# Mutating a nanobody against a pyruvate kinase C-terminal domain protein

The target is a pyruvate kinase C-terminal domain-containing protein from Pseudomonadota, and the sequence may represent just one domain of it.

Target: MSAAAIITYTTSGSTTLRASRGRPEVPILCLTESLVTARKLALAWGVQCVMAPDVINFSNMVGRACQIAKEFEYASPEQSVVITAGVPFGTPGTTNILRIAKID

Starting nanobody: QVQLQESGGGLVQPGGSLRLSCAASGLISRAYEWSWYRQAPGKERELVATTWSTSSSPQYADSVKGRFTISRDNAKNTVSLQMNSLKPEDTAVYYCNLVVFRRGGSDDYWGQGTQVTVSS

Co-folded model of the target and the binder:
């Protein structure tokens, strides 16, 4: 599976830093509500951040990620992106989520 | 600066229908997210529906699935909420919300709200 971009959703930056350390062949788009996190990640390999409001659920995150990826030209129609997050949103837990989504 | 104007609220009997509309003026960006929220007296504001310009399916709160439909008209910079099979529990002030995404940030815009009352 070849993805056009990796999209990370994070508050602390840890998900994004893990992705960046792998030196992936594609850009990493970080979505975060935290200006502090966005500035910290500005020095990470291959990362660009967009500040975005907090997510309410996983489907909202996926829709938002695809919209931003397409409009900022991180992915073109028919390409796929990998979306990952440090979870859960607003509830206890530590499970990382990974979703492959196709851009229309 | 983007400004939002809501319309379409009112009083309706249970089982009835209403269509809310929200128009944005000053919107230049194509990277945005439309949502409808509602707030009943004494309750916190809750998300009702969200849509995007991509082919991602709109998202709905469980309490309105199958009854409400969000739609957009990009040429007119409007979003609508078709509300069918209305129940007294749907009584609330409904707000349109627009989030515009930019590199390095986002802007969050809200309408002033429109009252929906479902009563016999």
């Amino acid at each position: 599976m070849s993805a056009a971009a990796i999209i990370t959703y994070t508050t602390s930056g840890s998900t994004t830093l893990r992705a960046s350390r792998g030196r992936p062949e594609v850009p990493i788009l970080c979505l975060t509500e935290s200006l502090v996190t966005a500035r910290k990640l500005a020095l990470a390999w291959g990362v660009q951040c967009v500040m975005a409001p907090d997510v309410i659920n996983f489907s909202n995150m996926v829709g938002r990620a695809c919209q931003i990826a397409k409009e900022f030209e991180y992915a073109s129609p028919e390409q796929s992106v990998v979306i990952t997050a440090g979870v859960p949103f607003g509830t206890p837990g530590t499970t990382n989520i990974l979703r492959i989504a196709k851009i229309d | 600066q983007v400004q939002l104007q809501e319309s379409g609220g009112g009083l309706v009997q249970p089982g009835g229908s209403l269509r809310l509309s929200c128009a944005a003026s000053g919107l230049i960006s194509r990277a945005y997210e439309w949502s409808w929220y509602r707030q009943a007296p004494g309750k916190e504001r809750e998300l009702v529906a969200t849509t995007w310009s991509t082919s991602s399916s709109p998202q709905y709160a469980d309490s309105v699935k199958g009854r409400f439909t969000i739609s957009r008209d990009n040429a007119k910079n409007t979003v609508s909420l078709q509300m069918n099979s209305l129940k007294p529990e749907d009584t609330a002030v409904y707000y349109c919300n627009l989030v515009v995404f930019r590199r390095g940030g986002s802007d969050d815009y809200w309408g002033q709200g429109t009252q929906v009352t479902v009563s016999s």

The site combines a helical surface (Ser59, Asn60, Gly63, Arg64, Gln67, Ile68, Lys70, Glu71, Phe72), strand residues (Gln48, Val50, Met51) and loop residues (Ala52, Pro53, Ile56, Asn57, Tyr74, Asp104). The nanobody meets it with all three binding loops, CDR1 to CDR3. Its Trp52 lies across the target's Asn60, Gly63, Arg64 and Gln67, and its framework Leu47 rests on the target's Ile56.

All structures and effects on binding here are computed, and none has been checked by experiment. Numbering runs sequentially along each chain, without an antibody scheme. Mutations are always in the nanobody, and each step builds on the best design so far.

## CDR3 and the surrounding loops

Step 1 is p.Gln59Ser/p.Val99Leu/p.Phe101Tyr. In CDR2, Gln59 hydrogen-bonds to and rests against the target's Ser59. In CDR3, Val99 touches the target's Pro53, and Phe101 lies against its Ala52, Arg64 and Ile68. The variant is expected to be a stronger binder and becomes the best design so far.

The new Ser59 bonds to the target's Asn57, and Leu99 stays on Pro53. Tyr101 keeps the old ring contacts, adds Val50 and Phe72, and hydrogen-bonds to Arg64. The nanobody's Gly104 gains a backbone bond with the target's Cys49, while its Arg30 and Thr54 lose theirs to Gln67. Tyrosine plausibly suits a greasy patch with a polar edge, but the three mutations share the credit.

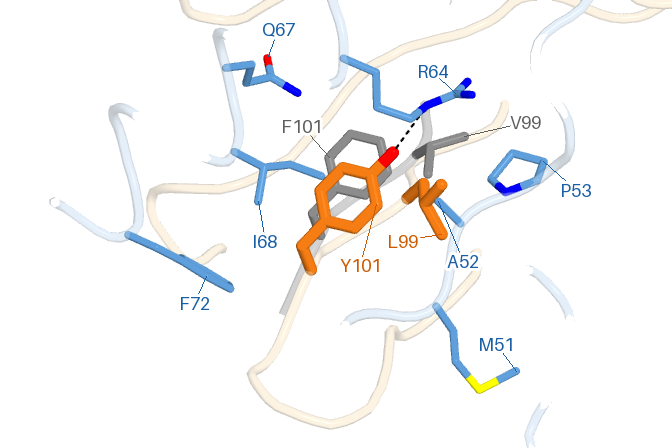
p.Phe101Tyr and p.Val99Leu near target Pro53, Arg64, Ile68 and Phe72, with old side chains gray, new ones orange and target residues blue. The close-ups each come from a single predicted structure, whose polar contacts are dashed; only those that persist from model to model count as bonds in the text.

Step 2, p.Glu33Arg/p.Ser106Thr, changes a CDR1 glutamate that forms a salt bridge with the target's Arg64, and a CDR3 serine that touches the target's Met51 and bonds to its backbone. A much weaker binder is expected. The variant has no reliable placement on the target. Facing Arg64 with another positive charge is the likelier cause, though threonine's extra methyl may contribute.

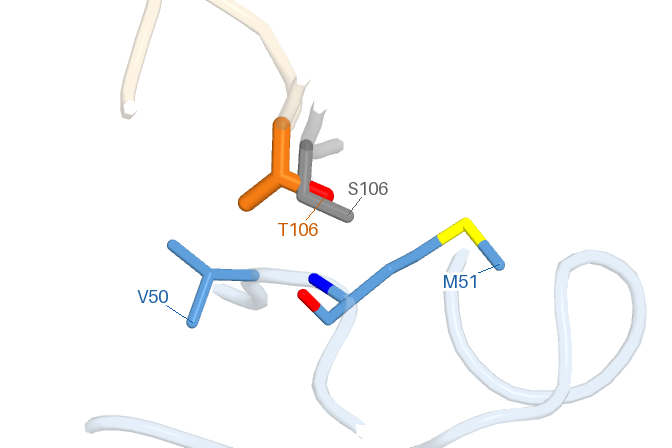
p.Ser106Thr beside target Val50 and Met51, with the variant laid onto the earlier design's pose.

Step 3 brings p.Ser59Tyr/p.Leu99Asn/p.Arg103Ala. The nanobody's Ser59 bonds to the target's Asn57 and Leu99 covers Pro53, while Arg103 in CDR3 leans on Phe72 and bonds to Tyr74. This combination is expected to bind far more weakly, and its position is uncertain. Asparagine is a poor partner for a proline ring and alanine lacks arginine's reach, so several contacts probably fail together.

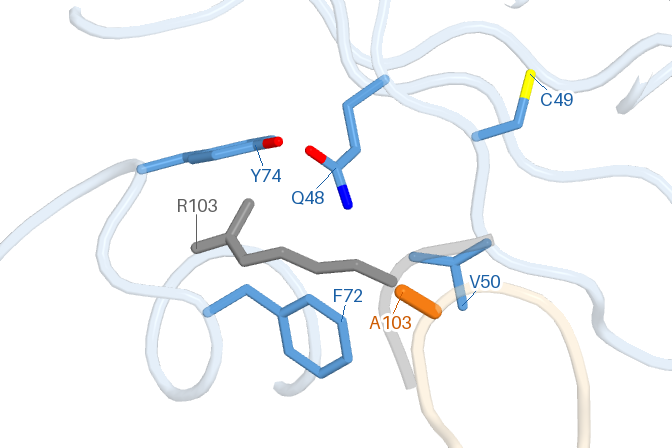
p.Arg103Ala near target Gln48, Val50, Phe72 and Tyr74.

In step 4, p.Ser55Ala removes the hydroxyl of a CDR2 serine that bonds to the target's Asp104 through both side chain and backbone. The result is expected to be a weaker binder. Ala55 holds no lasting contact with the target. With only one mutation, the inference is fairly direct: in this design the hydroxyl helps hold the loop against the carboxylate.

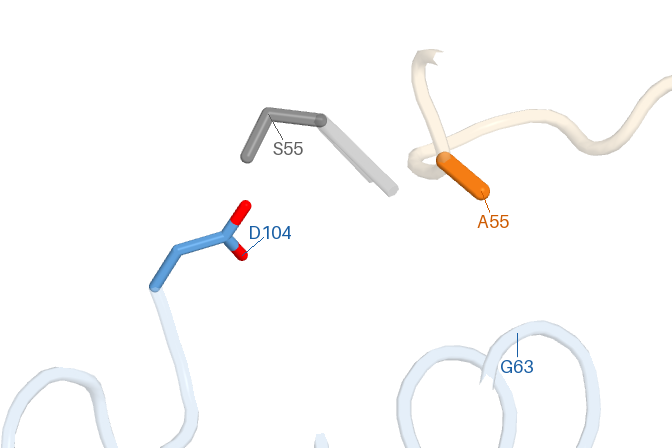
p.Ser55Ala with target Gly63 and Asp104.

Step 5 is p.Pro58Phe/p.Arg103Leu/p.Gly105Gln. Pro58 in CDR2 only grazes the target's Ser59, Arg103 engages Phe72 and Tyr74, and Gly105 in CDR3 pairs backbone to backbone with Met51. Weaker binding is expected.

Phe58 remains peripheral, Leu103 keeps Phe72 but loses Tyr74, and Gln105 merely brushes the target's Leu35 and Met51. In CDR2, Thr54 trades packing for hydrogen bonds with Gln67, Ser59 gains contact with Asn60, and Ser55 loses its side-chain bond to Asp104. The lost CDR3 bonds may outweigh these gains, with glycine perhaps allowing a backbone shape that glutamine resists.

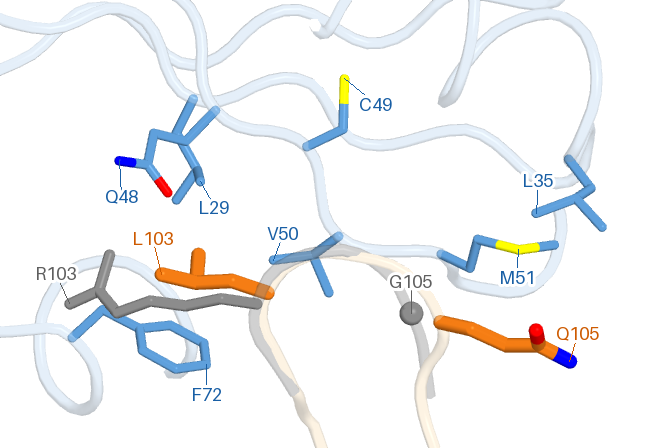
p.Arg103Leu and p.Gly105Gln near target Leu35, Val50, Met51 and Phe72.

## CDR1 and the helical surface

Step 6, p.Ala31Leu/p.Ser59Ala, replaces a CDR1 alanine that sits against the target's Glu71 and Phe72, along with the serine bonded to its Asn57. The pair is expected to make a weaker binder. No dependable pose emerges. Alanine cannot make the serine's side-chain bond, but leucine's part in the result is unclear.

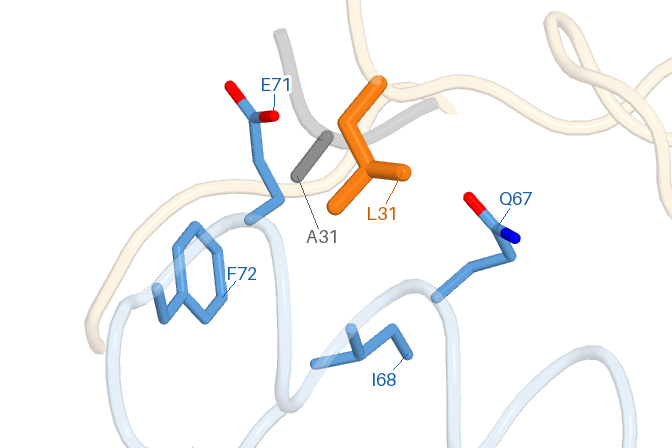
p.Ala31Leu near target Gln67, Ile68, Glu71 and Phe72.

Step 7 applies p.Ala31Lys/p.Ser57Asp/p.Pro58Gln. Ala31 contacts the target's Glu71 and Phe72, whereas Ser57 and Pro58 in CDR2 hardly reach its Ser59. The expectation is a far weaker binder, with no settled orientation. Lysine might have paired with Glu71 and the other positions contribute little directly, so the contacts do not explain this loss.

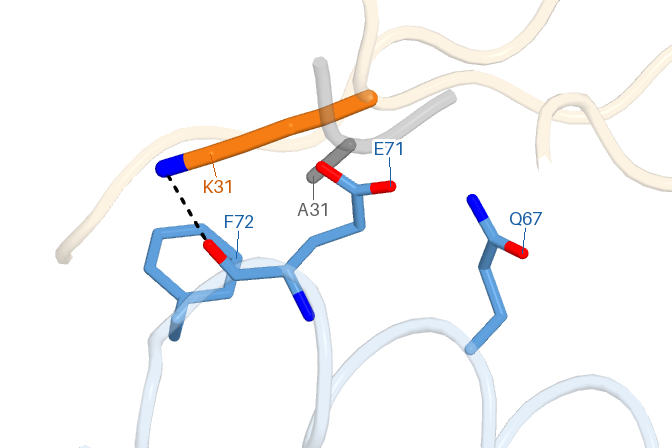
p.Ala31Lys near target Gln67, Glu71 and Phe72.

In step 8, p.Glu33Lys/p.Leu99Asn/p.Ser106Lys alters the partners of the target's Arg64, Pro53 and Met51, respectively. This variant is expected to be a much weaker binder and cannot be placed with confidence. As in step 2, a positive residue replaces the acid facing Arg64, which suggests repulsion. The other two mutations could add to the damage.

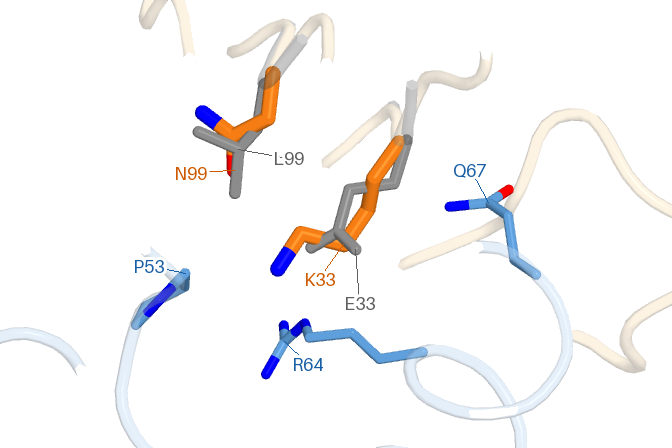
p.Glu33Lys and p.Leu99Asn near target Pro53, Arg64 and Gln67, overlaid on the earlier design's pose.

Step 9 is p.Arg30His/p.Ser55Lys/p.Ser59Asp. Arg30 in CDR1 bonds to the backbone of the target's Glu71 and forms a salt bridge with Glu73, while the two serines bond to Asp104 and Asn57. Binding is expected to be far weaker, and the modelled arrangement is unreliable. Histidine is shorter than arginine and mostly neutral, so it probably gives up the salt bridge. Any attraction between Lys55 and the target's Asp104 apparently fails to compensate.

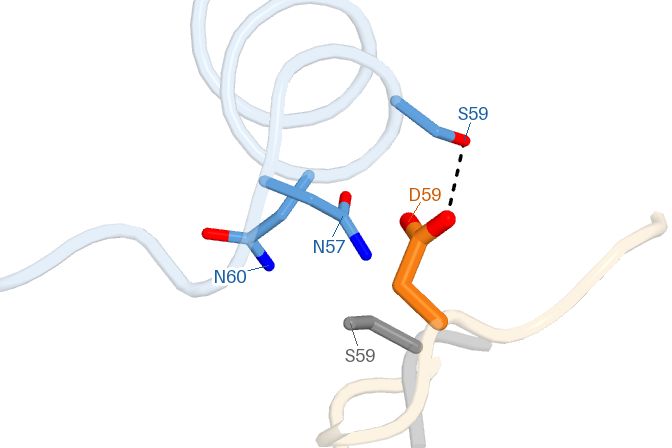
p.Ser59Asp beside target Asn57, Ser59 and Asn60.

## Around the target's Met51 and Asn57

Step 10 makes one mutation, p.Ser106Asn, at the serine that touches the target's Met51 and bonds to its backbone. It is expected to give a stronger binder and is carried forward as the best design so far.

Asn106 keeps the backbone bond but not the packing. In CDR3, Arg103 loses its bond to Tyr74 and Gly104 its bond to Cys49. Farther away, the nanobody's Ser59 settles against the target's Ser59 and Asn60, and framework Tyr60 gains a backbone bond to Asn57. The longer amide may hold Met51 while letting the whole nanobody sit slightly differently.

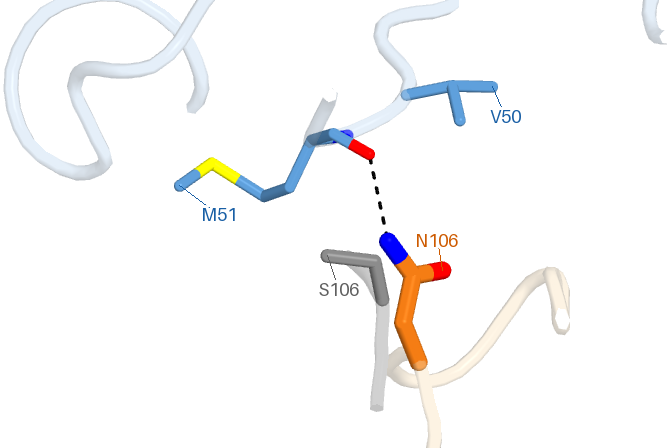
p.Ser106Asn beside target Val50 and Met51.

Step 11 is p.Ser53Glu/p.Ser59Asp/p.Asn106Leu. Ser53 in CDR2 bonds to the target's Gln67 through backbone and side chain. The nanobody's Ser59 touches the target's Ser59 and bonds to Asn60, and Asn106 holds the Met51 backbone. A far weaker binder is expected.

Glu53 retains only the backbone bond, Asp59 bonds to Asn57 and touches the target's Ser59, and Leu106 shifts onto Pro53. Also lost are the bonds from Glu33 to Gln67 and from Tyr60 to Asn57, and the contact of Tyr101 with Phe72. Leucine's side chain cannot hydrogen-bond, and its new packing seems a poor exchange for these scattered losses.

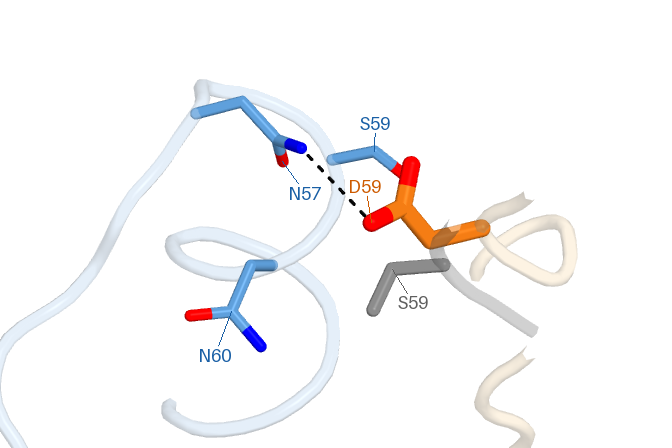
p.Ser59Asp with target Asn57, Ser59 and Asn60.

Step 12, p.Pro58Thr/p.Ser59Gln/p.Leu99Val, changes the proline that skims the target's Ser59 and restores two starting residues, at the positions facing Ser59 and Asn60 and facing Pro53. The variant is expected to bind much more weakly and finds no convincing pose. Undoing part of step 1 may be responsible, although the threonine's effect cannot be separated here.

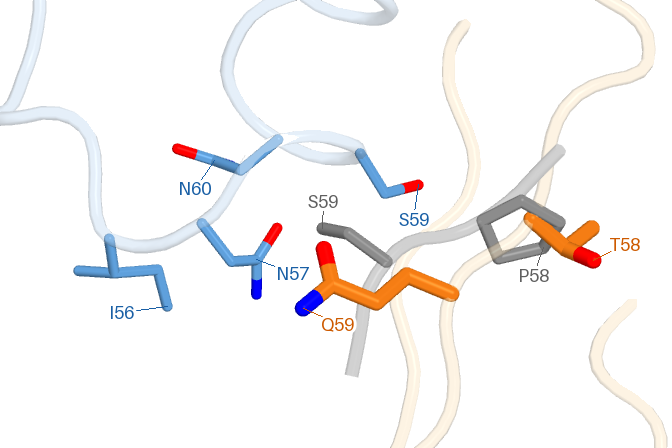
p.Ser59Gln and p.Pro58Thr near target Ile56, Asn57, Ser59 and Asn60.

## Around the target's Arg64 and Gln67

Step 13 introduces p.Tyr32Phe/p.Glu33Asp/p.Thr50Asp. Glu33 pairs with the target's Arg64 and bonds to Gln67. Tyr32 in CDR1 lightly touches Gln67, as Thr50 in CDR2 does Asn60. This is expected to be a far weaker binder, with no trustworthy placement. Asp33 keeps the charge but may be too short to use it, and a second acid at position 50 could be costly to bury.

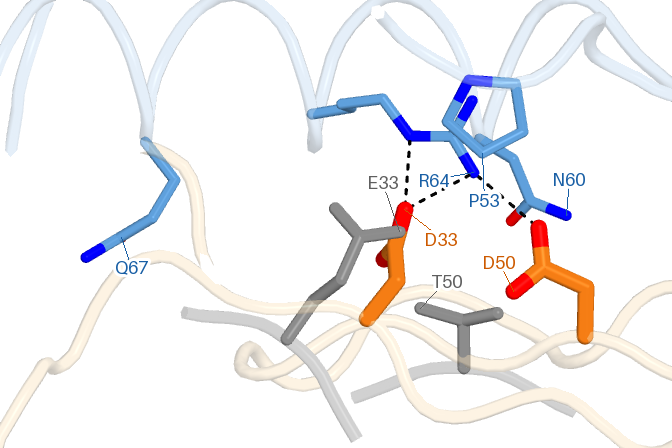
p.Glu33Asp and p.Thr50Asp near target Pro53, Asn60, Arg64 and Gln67.

In step 14, p.Tyr32Trp/p.Glu33Ile again changes the ring beside the target's Gln67 and the acid that engages Arg64 and Gln67. Much weaker binding is expected, and the pose is unresolved. Isoleucine can make neither polar interaction, and the larger tryptophan may also disturb CDR1.

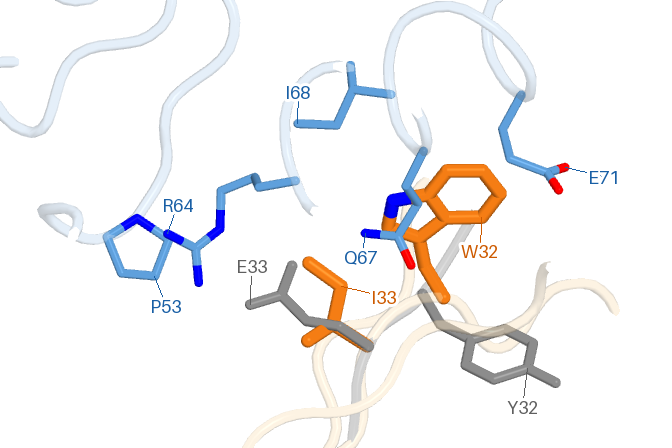
p.Glu33Ile and p.Tyr32Trp near target Arg64, Gln67, Ile68 and Glu71, laid onto the earlier design's pose.

Step 15, p.Tyr101Phe/p.Asn106Ser, returns two positions to their starting residues. Tyr101 covers the target's Val50, Ala52, Ile68 and Phe72 and bonds to Arg64, while Asn106 bonds to the Met51 backbone. The variant is expected to be a weaker binder.

Ser106 keeps that bond. Phe101 still packs well, but lacks the Phe72 contact and the bond to Arg64. The nanobody's Ser59 switches its bond from Asn60 to Asn57 and leaves the target's Ser59, Glu33 releases Gln67, and Arg30 and Arg103 regain bonds to Gln67 and Tyr74. The missing hydroxyl may matter, but reversing step 10 could alone explain the decline.

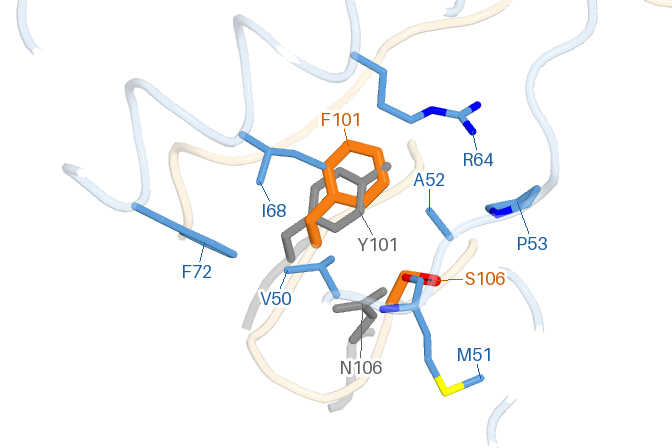
p.Tyr101Phe and p.Asn106Ser near target Val50, Met51, Arg64, Ile68 and Phe72.

Step 16 is p.Glu33Asn/p.Ser53Pro/p.Leu99Ile. Glu33 holds the target's Arg64 and Gln67, Ser53 also bonds to Gln67, and Leu99 rests on Pro53. A much weaker binder is expected, without a credible docked position. Asparagine has no charge, and proline has neither a hydroxyl nor a backbone NH, so the grip on the helix probably loosens at both positions.

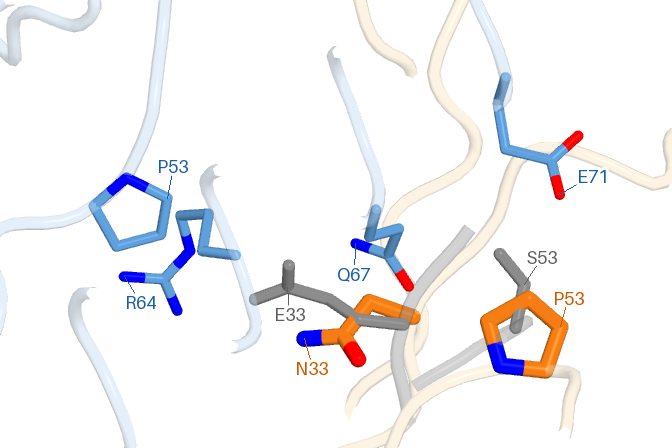
p.Glu33Asn and p.Ser53Pro near target Arg64, Gln67 and Glu71, overlaid on the earlier design's pose.

## The strand edge and the rim of the site

Step 17, p.Asn106Asp, turns the amide bonded to the target's Met51 backbone into a carboxylate of almost the same shape. The variant is expected to be a far weaker binder, and no stable placement is found. Charge or hydrogen bonding is the likely cause. Serine and asparagine can donate a bond to a backbone carbonyl, whereas aspartate cannot and would be repelled by one.

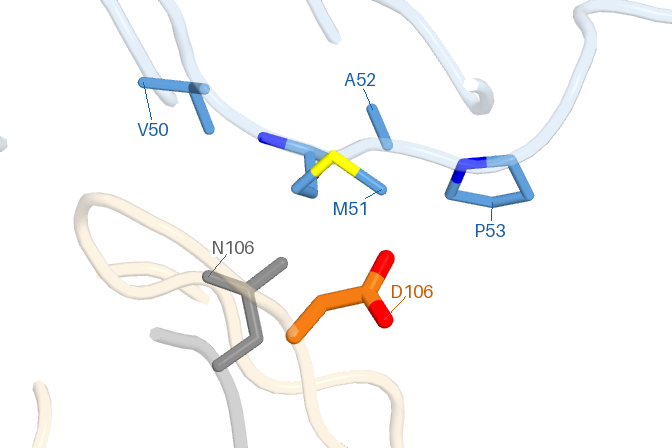
p.Asn106Asp beside target Val50, Met51, Ala52 and Pro53.

Step 18 is p.Thr50Ile, at the CDR2 threonine that just reaches the target's Asn60. It is expected to weaken binding. Ile50 makes only glancing contact with Asn60 and Arg64. Meanwhile Glu33 loses its bond to Gln67, and the nanobody's Ser59 loses its bond to Asn60 and its contact with the target's Ser59. A larger, greasy side chain seems to unsettle these polar neighbors without adding useful packing.

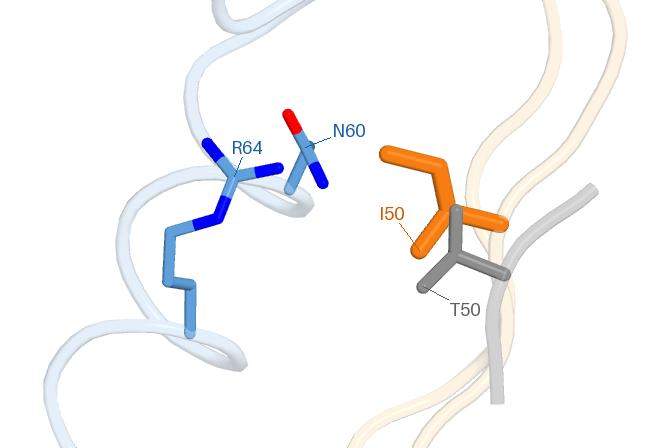
p.Thr50Ile beside target Asn60 and Arg64.

Step 19 combines p.Ala31Tyr/p.Pro58Thr. Ala31 now rests against the target's Glu71, and Pro58 still only skims its Ser59. The variant is expected to be a stronger binder and becomes the best design so far.

Tyr31 spreads across Lys70 and Glu71, while Thr58 stays marginal. The target's Gln67 gains bonds from the Tyr32 backbone and from the backbone and side chain of Thr54, though it loses the Glu33 bond and Thr54's packing. Ser55 loses its side-chain bond to Asp104, so that bond appears dispensable here. A flat ring may suit the long side chains of Lys70 and Glu71, and removing proline may let CDR2 adjust, but neither mutation is tested alone.

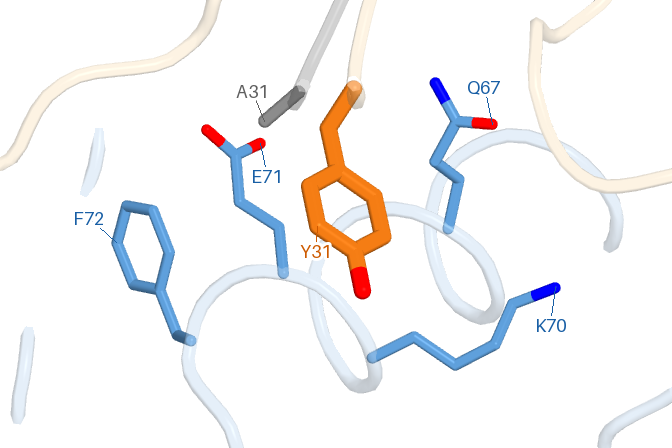
p.Ala31Tyr near target Gln67, Lys70, Glu71 and Phe72.

## The resulting interface

The overall best design comes from step 19 and carries p.Ala31Tyr/p.Pro58Thr/p.Gln59Ser/p.Val99Leu/p.Phe101Tyr/p.Ser106Asn. It is expected to be a much stronger binder than the starting nanobody, although its modelled interface is only moderately certain.

Final nanobody: QVQLQESGGGLVQPGGSLRLSCAASGLISRYYEWSWYRQAPGKERELVATTWSTSSSTSYADSVKGRFTISRDNAKNTVSLQMNSLKPEDTAVYYCNLLVYRRGGNDDYWGQGTQVTVSS

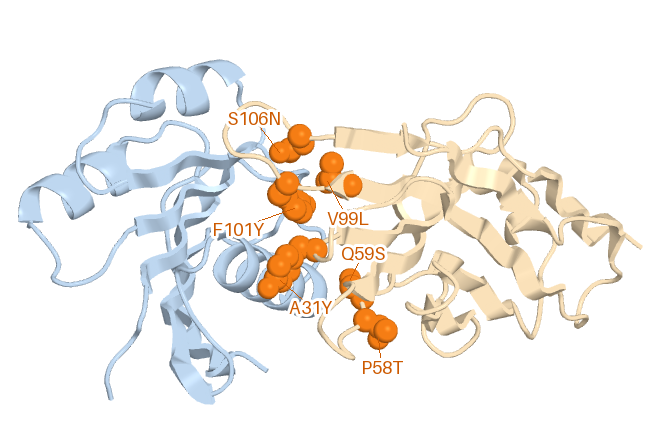
The whole final complex, with the target pale blue, the nanobody pale orange and side chains that differ from the start as orange spheres.

On the target's helical surface, the predictions favor aromatic cover supported by hydrogen bonds. The nanobody's Trp52, never varied, lies over Asn60 through Gln67, and Tyr31 covers Lys70 and Glu71. Ser53, Thr54 and the Tyr32 backbone bond to Gln67. Glu33 supplies the acid for the target's Arg64, and every replacement fares much worse, though always alongside other mutations. A small polar residue at nanobody position 59 suits the target's Asn57 and Asn60.

In CDR3, the predictions favor Leu99 on the target's Pro53, and Tyr101 on the Val50, Ala52, Ile68 and Phe72 patch with its hydroxyl near Arg64. They also favor keeping the long Arg103, which reaches Gln48 and Phe72. The best-isolated preference is for a neutral hydrogen-bonding side chain at position 106, with asparagine ahead of serine against the Met51 backbone.

The predictions argue against an acid at nanobody position 106, a bulkier hydrophobic residue at 50 and alanine at 55. With less certainty, because those mutations come in groups, they also argue against reversing, removing or shortening the acid at 33, and against disrupting the hydrogen bonds to the target's Gln67.